The starting design was a 117-residue nanobody directed at a plasmid stabilization system protein from Deinococci.

Target sequence: MAYTLAISKRVGKDMAGLPKEARERIIEKLKELANEPFAPGTIKLKGEASYRVRVGDYRIVFDVDTKTQTITVLAVGDRKDIYKR

Starting nanobody sequence: QVQLVESGGGLVQPGGSLRLSCAASRSLDSDNTMGWYRQAPGKERESVASHIFGDFTVYADSVKGRFTISRDNAKNTVYLQMNSLKPEDTAVYYCTTLDARRRRISWGQGTQVTVSS

Folding the sequences together gives this model.
Amino acid sequence: MAYTLAISKRVGKDMAGLPKEARERIIEKLKELANEPFAPGTIKLKGEASYRVRVGDYRIVFDVDTKTQTITVLAVGDRKDIYKR
Amino acid sequence: QVQLVESGGGLVQPGGSLRLSCAASRSLDSDNTMGWYRQAPGKERESVASHIFGDFTVYADSVKGRFTISRDNAKNTVYLQMNSLKPEDTAVYYCTTLDARRRRISWGQGTQVTVSS
Repeated sequence: MAYTLAISKRVGKDMAGLPKEARERIIEKLKELANEPFAPGTIKLKGEASYRVRVGDYRIVFDVDTKTQTITVLAVGDRKDIYKR
Repeated sequence: QVQLVESGGGLVQPGGSLRLSCAASRSLDSDNTMGWYRQAPGKERESVASHIFGDFTVYADSVKGRFTISRDNAKNTVYLQMNSLKPEDTAVYYCTTLDARRRRISWGQGTQVTVSS
């Protein structure tokens, strides 16, 4: 069952700035999450709907709302850049 | 507030094609997701197709290869090309937008698609 992906303006700009290969891998991972957000490799973070997955050296942080079948992408970036904040 | 108006639904035989359109009352060049949901009688609504940006599209498995979502930003319009239609595609189809920051879905009025011989 497909979930709807919501991607904020900031996350969209961050994705546009990635190397083409990395962006394509992240897009494919997001498509997989849309069909199975809780597949193996999804790790729950603090907060009930906040999760992360890895894509090579990158991570995707997202929320899941099962009632509206919506995945909201909160952050995408290099593992070291996400944690430097 | 955005208003969404769907058109292009109708009665079609199995194997036929329809093209749905959804005109928005304002610019859609923000990073909101545009999409289509459908609801058959007695069933829960389901996401059919979403367009986010560029070539980033997502389809339900049941429609992959048959349906194509597209977007014309100059006309503030999103389309759903539906090919190889099957009776199980019969539903009311709703155009949607999704506000990522507010996690809110805006809905159109819906357009009926009926696939029957």

All structures and binding outcomes described here were computed predictions, and none was measured in an experiment. Residues are numbered sequentially along each chain, without an antibody numbering scheme.

The nanobody lay along the target's N-terminal strand. From CDR1, its D31 rested against target S8 and K9 and hydrogen-bonded to the K9 backbone, while its T33 bonded to the backbone of target L5. Framework Y37 added a hydrogen bond to target T4. CDR2 supplied nonpolar surface: I52 met target L5 and I7, F53 met target M15, and F56 reached from target L5 and I7 across to I27, L30 and K31. In CDR3, L98 lay against target A6 and T70, A100 lay against target A6 and S8, and R103 formed a salt bridge with target D63. This nanobody served as the first working design, and every substitution below refers to the binder.

The D31T+F53I+V58I+A100Y variant looked like a step backward in the prediction. It could not be placed reliably on the target, so its contacts were unknown. Tyrosine may have been too large for the place alanine occupied beside target A6 and S8, although the simultaneous changes facing target K9 and M15 could also have contributed.

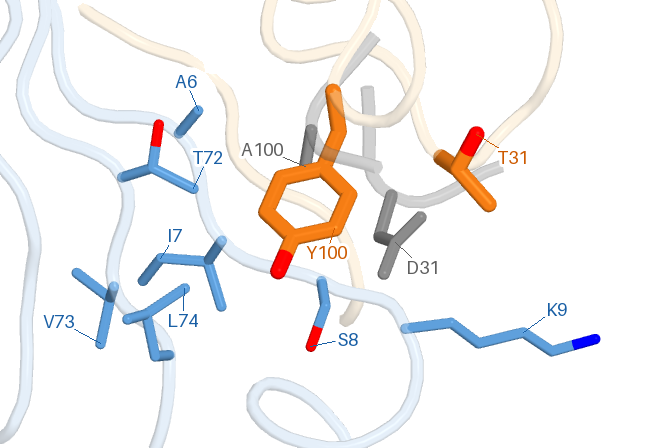
Binder A100Y and D31T are shown near target A6, S8 and K9, with old side chains in gray, new ones in orange and target residues in blue. Here and below, any dashes link polar atoms that lie close in one sampled model; some don't hold up in repeat predictions, and the text doesn't count them.

After I52F+F56W+A100E, the binder was predicted to bind more loosely, and no dependable pose emerged. Binder I52 and F56 had shared the surface of target L5 and I7, so enlarging both may have crowded it. Glutamate also brought a charge to a position where a methyl group had touched the target strand.

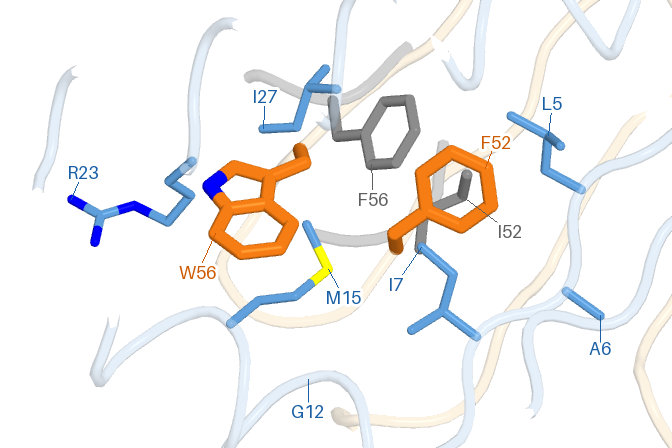
Binder F56W and I52F are shown with target L5, I7, M15 and I27.

For the binder carrying F56W+T57A+R103S, the modelled association was disfavored relative to the working design. Its placement was uncertain. Binder T57 had only grazed target K31, whereas R103 had paired with target D63. Serine has neither the charge nor the reach for that salt bridge, which offered a plausible reason for the loss.

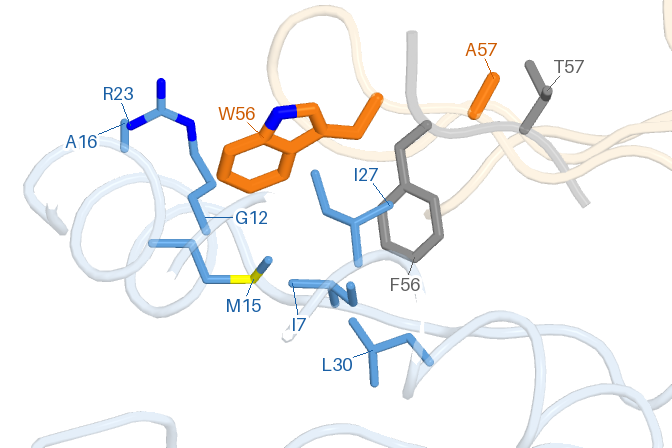
Binder F56W and T57A are shown with target I7, M15, I27 and L30.

Against the target, the F56W+R103Q variant was computed to perform worse than the working design, again without a settled pose. Glutamine is longer than serine but equally neutral, and could not form a salt bridge with target D63. Because tryptophan accompanied both replacements, its effect could not be separated from that of the missing charge.

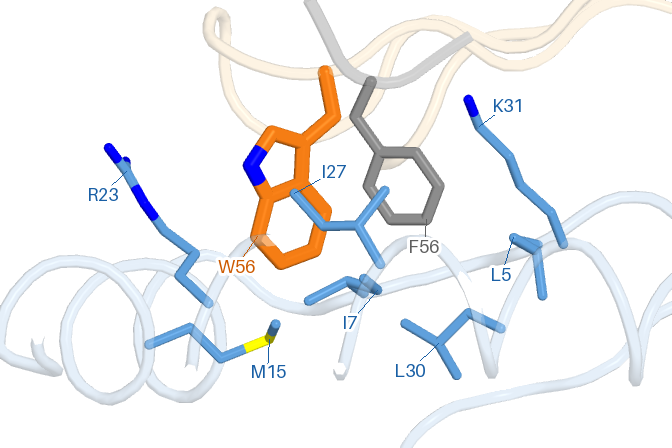
Binder F56W is shown among target L5, I7, I27, L30 and K31.

When the binder took on L98Q+A100V, the predicted result was a loss of binding. No clear arrangement of the complex was obtained. Both original side chains had touched target A6, and making one polar while branching the other may have spoiled a close nonpolar fit.

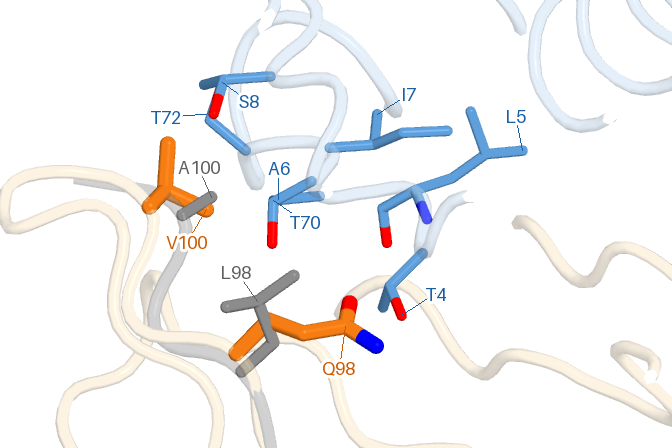
Binder A100V and L98Q are shown beside target A6, S8 and T70.

The D31N+I52V+R103K variant looked like a large improvement in the prediction, and it became the working design. Binder N31 still touched target K9 but lacked the backbone hydrogen bond, V52 retained target I7, and K103 preserved the salt bridge to target D63. The new contacts arose elsewhere: binder S47 settled against target A2 and Y3, and the backbone of binder Y59 bonded to target N35. The smaller side chains at 52 and 103 may have let the nanobody seat more fully, but no single substitution could be credited.

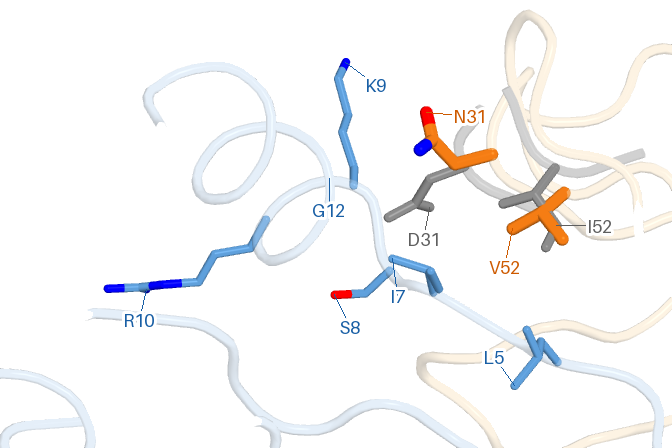
Binder D31N and I52V are shown with target L5, I7, S8 and K9.

After F53M+K103F, the binder was expected to bind far more loosely than the new working design, and its position became uncertain. Methionine replaced a ring that had lain against target I7 and M15. Phenylalanine at 103 left target D63 without its charged partner, probably the more disruptive change.

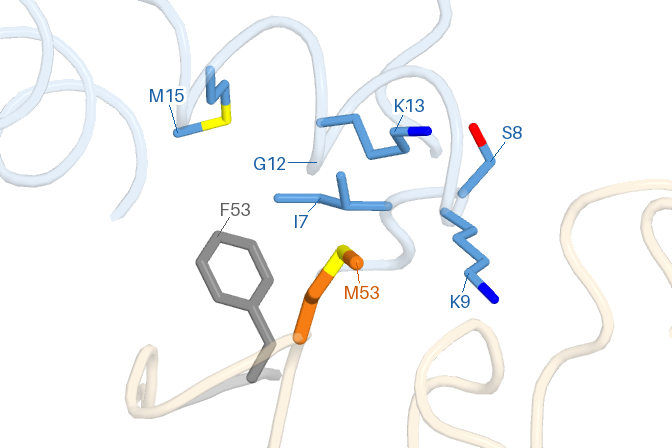
Binder F53M is shown near target I7, G12 and M15.

For the binder carrying D29W+T33D, the predicted association was strongly disfavored, with no reliable pose. Binder D29 had scarcely reached target K9, but T33 had hydrogen-bonded to the backbone of target L5. A threonine hydroxyl can both donate and accept a hydrogen bond, while aspartate ordinarily only accepts and is costly to bury, so it may have suited the strand poorly.

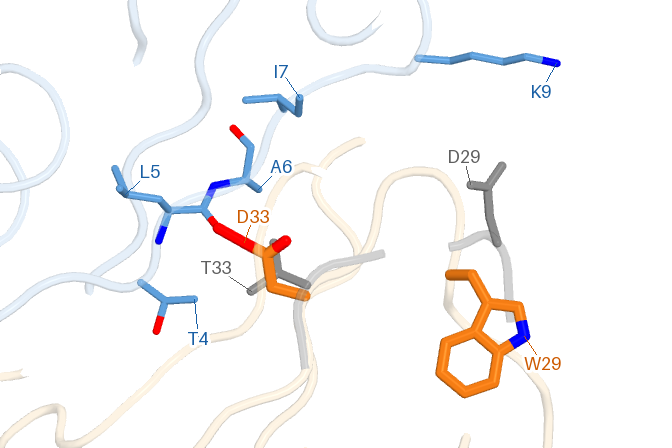
Binder T33D and D29W are shown along target T4, L5, A6, I7 and K9.

The N31F+F53Y+F56Q+A100F variant performed far worse against the target in the model and found no convincing placement. Aromatic rings replaced the small binder residues beside target K9 and A6 to S8, while a polar amide replaced the ring spanning target L5, I7 and I27. Either crowding or lost nonpolar contact could have been responsible.

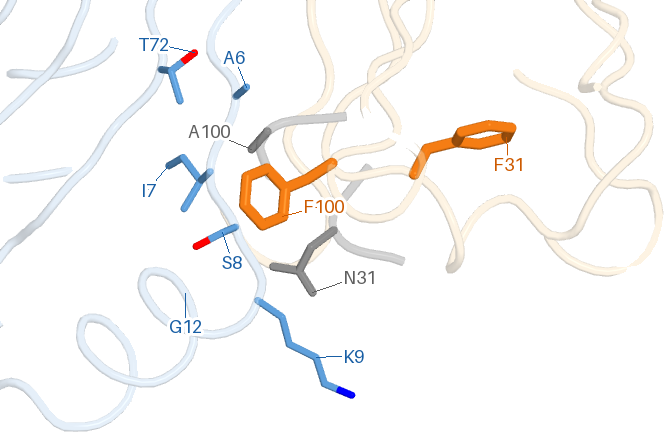
Binder A100F and N31F are laid onto the earlier design's pose, near target A6, I7, S8 and K9.

Taking on K103Q+I105V brought the binder a large predicted loss of binding and left its pose unresolved. Binder I105 had only brushed target T68 and T70, and valine was a conservative replacement. Suspicion therefore fell mainly on the removal of the positive charge opposite target D63.

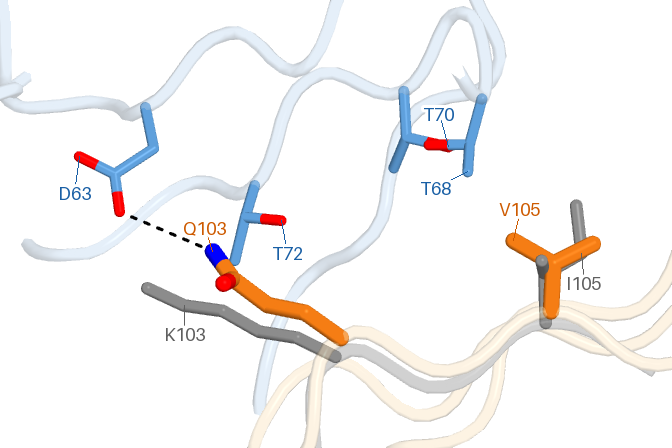
Binder K103Q and I105V are shown with target D63, T68, T70 and T72.

The T33F+F53I variant looked like a long step backward in the prediction and could not be positioned with confidence. Phenylalanine at 33 removed the hydroxyl available to the target L5 backbone and added considerable bulk. Isoleucine at 53 changed the shape presented to target I7 and M15, but its share of the loss was unknown.

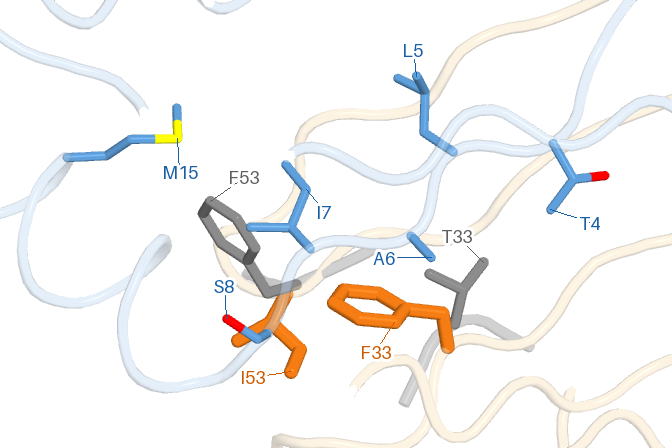
Binder T33F and F53I are superimposed on the earlier design's pose, beside target L5, A6, I7 and M15.

After V52M+L98N+A100H, the binder was predicted to bind far more loosely, in a shifted pose. Its M52 spread over target L5, A6 and I7, N98 exchanged nonpolar contacts for a hydrogen bond to target T70, and H100 met target T72 instead of A6 to S8. Other contacts rearranged, and binder T33 lost its bond to the target L5 backbone. The new interactions apparently did not compensate for disturbing the original fit along the strand.

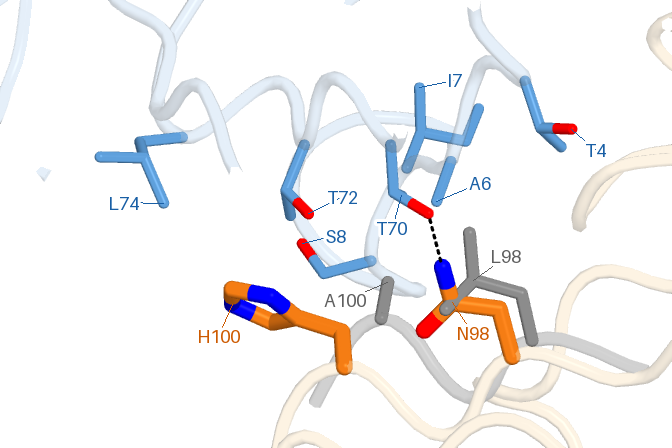
Binder A100H and L98N are shown with target A6, S8, T70 and T72.

For the binder carrying A100R+I105L, the computed association was heavily disfavored, and no trustworthy pose was found. Leucine was a mild change at the margin, near target T68 and T70. The likelier difficulty was fitting a long, charged arginine where alanine had nestled against target A6, I7 and S8.

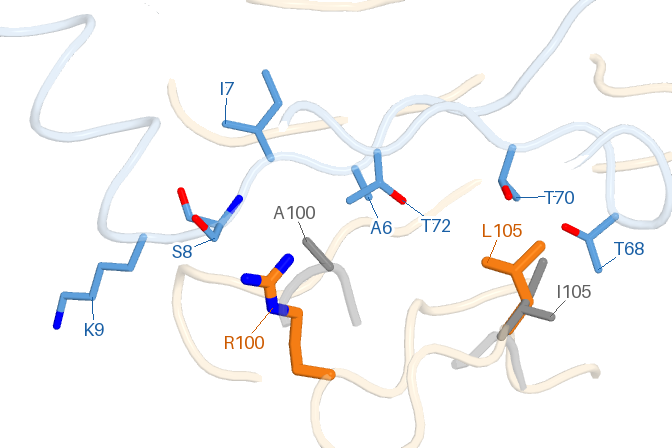
Binder A100R and I105L are laid onto the earlier design's pose, with target A6, S8, T68 and T70.

Against the target, the F53W+F56W+I105L variant was predicted to perform on par with the working design, and it was not carried forward. Binder W53 touched target G12, M15 and A16, W56 kept the partners of phenylalanine, and L105 met target T70. Binder N31 gained a hydrogen bond to the target K9 backbone, but the backbones of binder Y59 and D61 lost theirs to target N35. Gains and losses seemed to balance, and tryptophan at 56 was evidently tolerable in this setting.

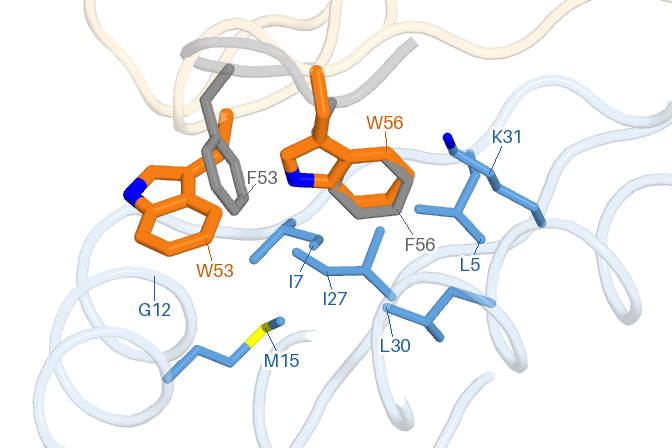
Binder F56W and F53W are shown with target I7, G12, M15, I27 and K31.

When the binder took on V52A+F56L+V58L+A100V, the modelled result was a large loss of binding. Its A52 hardly reached target L5 and I7, and L56 retained only target L5. Binder L58 extended to target K31 and A34, but V100 lost target I7, and framework Y37 lost its bond to the target Q69 backbone. Thinner coverage of target I7, from three positions at once, was one possible cause.

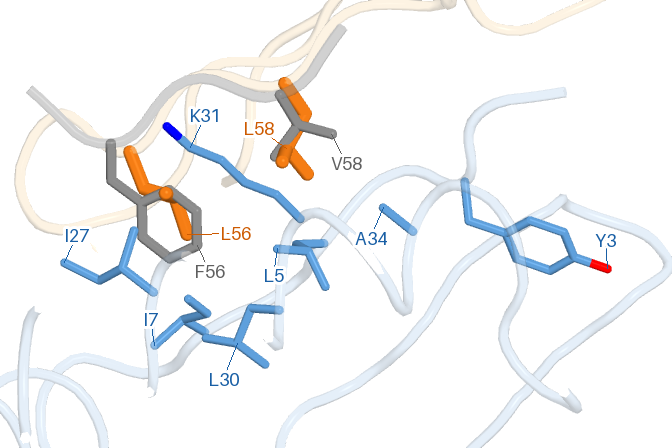
Binder F56L and V58L are shown with target L5, I7, K31 and A34.

The S30D+R101L variant looked like an improvement in the prediction, and it became the working design. Neither original residue had made a steady contact. Binder D30 now lay against target K9, and L101 lightly touched target S8. Binder N31 traded packing against target K9 for a bond to its backbone, while binder T33 and S47 gained contact with target A6 and T4, respectively. Adding an acid and removing an arginine may both have suited the positively charged region around target K9, although no salt bridge was identified there.

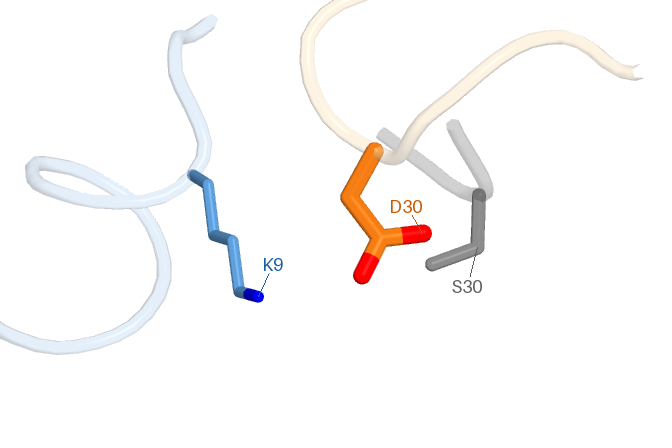
Binder S30D is shown beside target K9.

After N32Y+F53I+F56L+Y59N, the binder was predicted to bind more tightly, and all four substitutions passed into the working design. Binder Y32 had no steady target partner, I53 kept the contact with target I7, and N59 kept the backbone hydrogen bond to target N35. Binder L56 retained only target K31, while V52 gained target A6. These contacts did not readily explain the improvement. F53I and F56L had both appeared in losing variants, a reminder that a substitution cannot be judged apart from its companions.

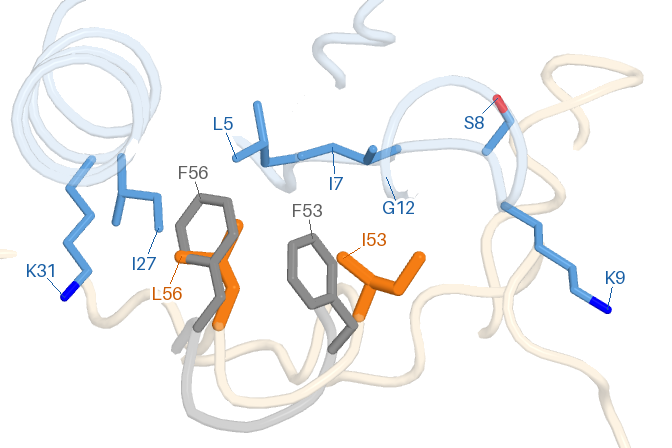
Binder F56L and F53I are shown with target L5, I7, I27 and K31.

For the binder carrying T33M+V52R+N59Y+K103T, the predicted association was strongly disfavored relative to the working design, and the pose was indeterminate. Methionine removed the hydroxyl facing the target L5 backbone, arginine brought charge to nonpolar target L5, A6 and I7, and threonine could not maintain the salt bridge with target D63. Any of these might have been damaging.

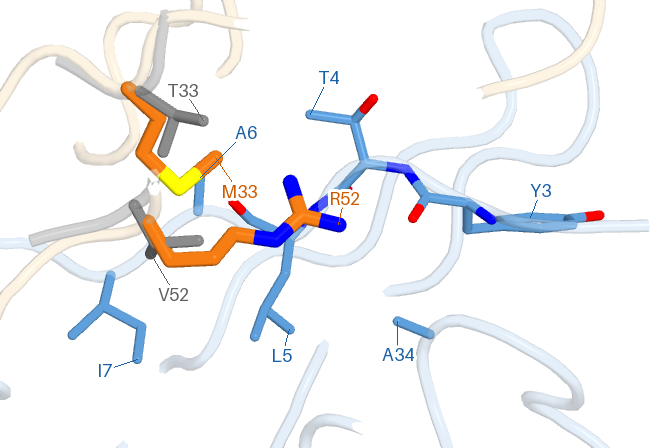
Binder V52R and T33M are superimposed on the earlier design's pose, near target T4, L5, A6 and I7.

The best design overall carried S30D+D31N+N32Y+I52V+F53I+F56L+Y59N+R101L+R103K. It was predicted to bind far better than the starting nanobody, through a confidently modelled interface.

Final nanobody sequence: QVQLVESGGGLVQPGGSLRLSCAASRSLDDNYTMGWYRQAPGKERESVASHVIGDLTVNADSVKGRFTISRDNAKNTVYLQMNSLKPEDTAVYYCTTLDALRKRISWGQGTQVTVSS

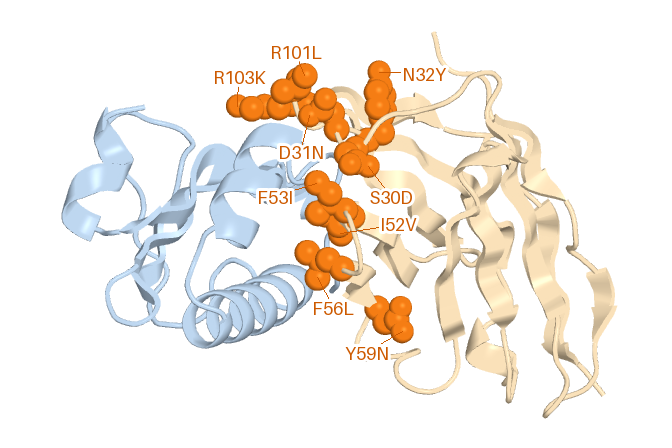
The whole final complex is shown with the target in pale blue, the binder in pale orange and the side chains that differ from the start as orange spheres.

The predictions favored a binder that fitted closely along target T4 to K9. That meant threonine at binder 33 to bond with the target L5 backbone, valine at 52 against target L5 to I7, leucine at 98 over target A6 and T70, and alanine at 100 against target A6 to S8. They also favored a positive side chain at binder 103 opposite target D63, and aspartate and asparagine at 30 and 31 beside target K9. Around this core, framework Y37, E44, R45 and S47 engaged the target's N-terminus and its T68 and Q69, while the binder backbone at 59 and 61 held target N35. Binder positions 53 and 56 were more permissive, accepting aromatic or aliphatic side chains according to context.

The predictions disfavored every variant that replaced binder T33 or A100, made L98 polar, removed the positive charge at 103, or put anything other than valine or isoleucine at 52. Because those substitutions always came with others, each rule remained an inference. Together they pointed toward compact side chains against the strand, complementary charges beside target K9 and D63, and no added bulk or charge at the center of the interface.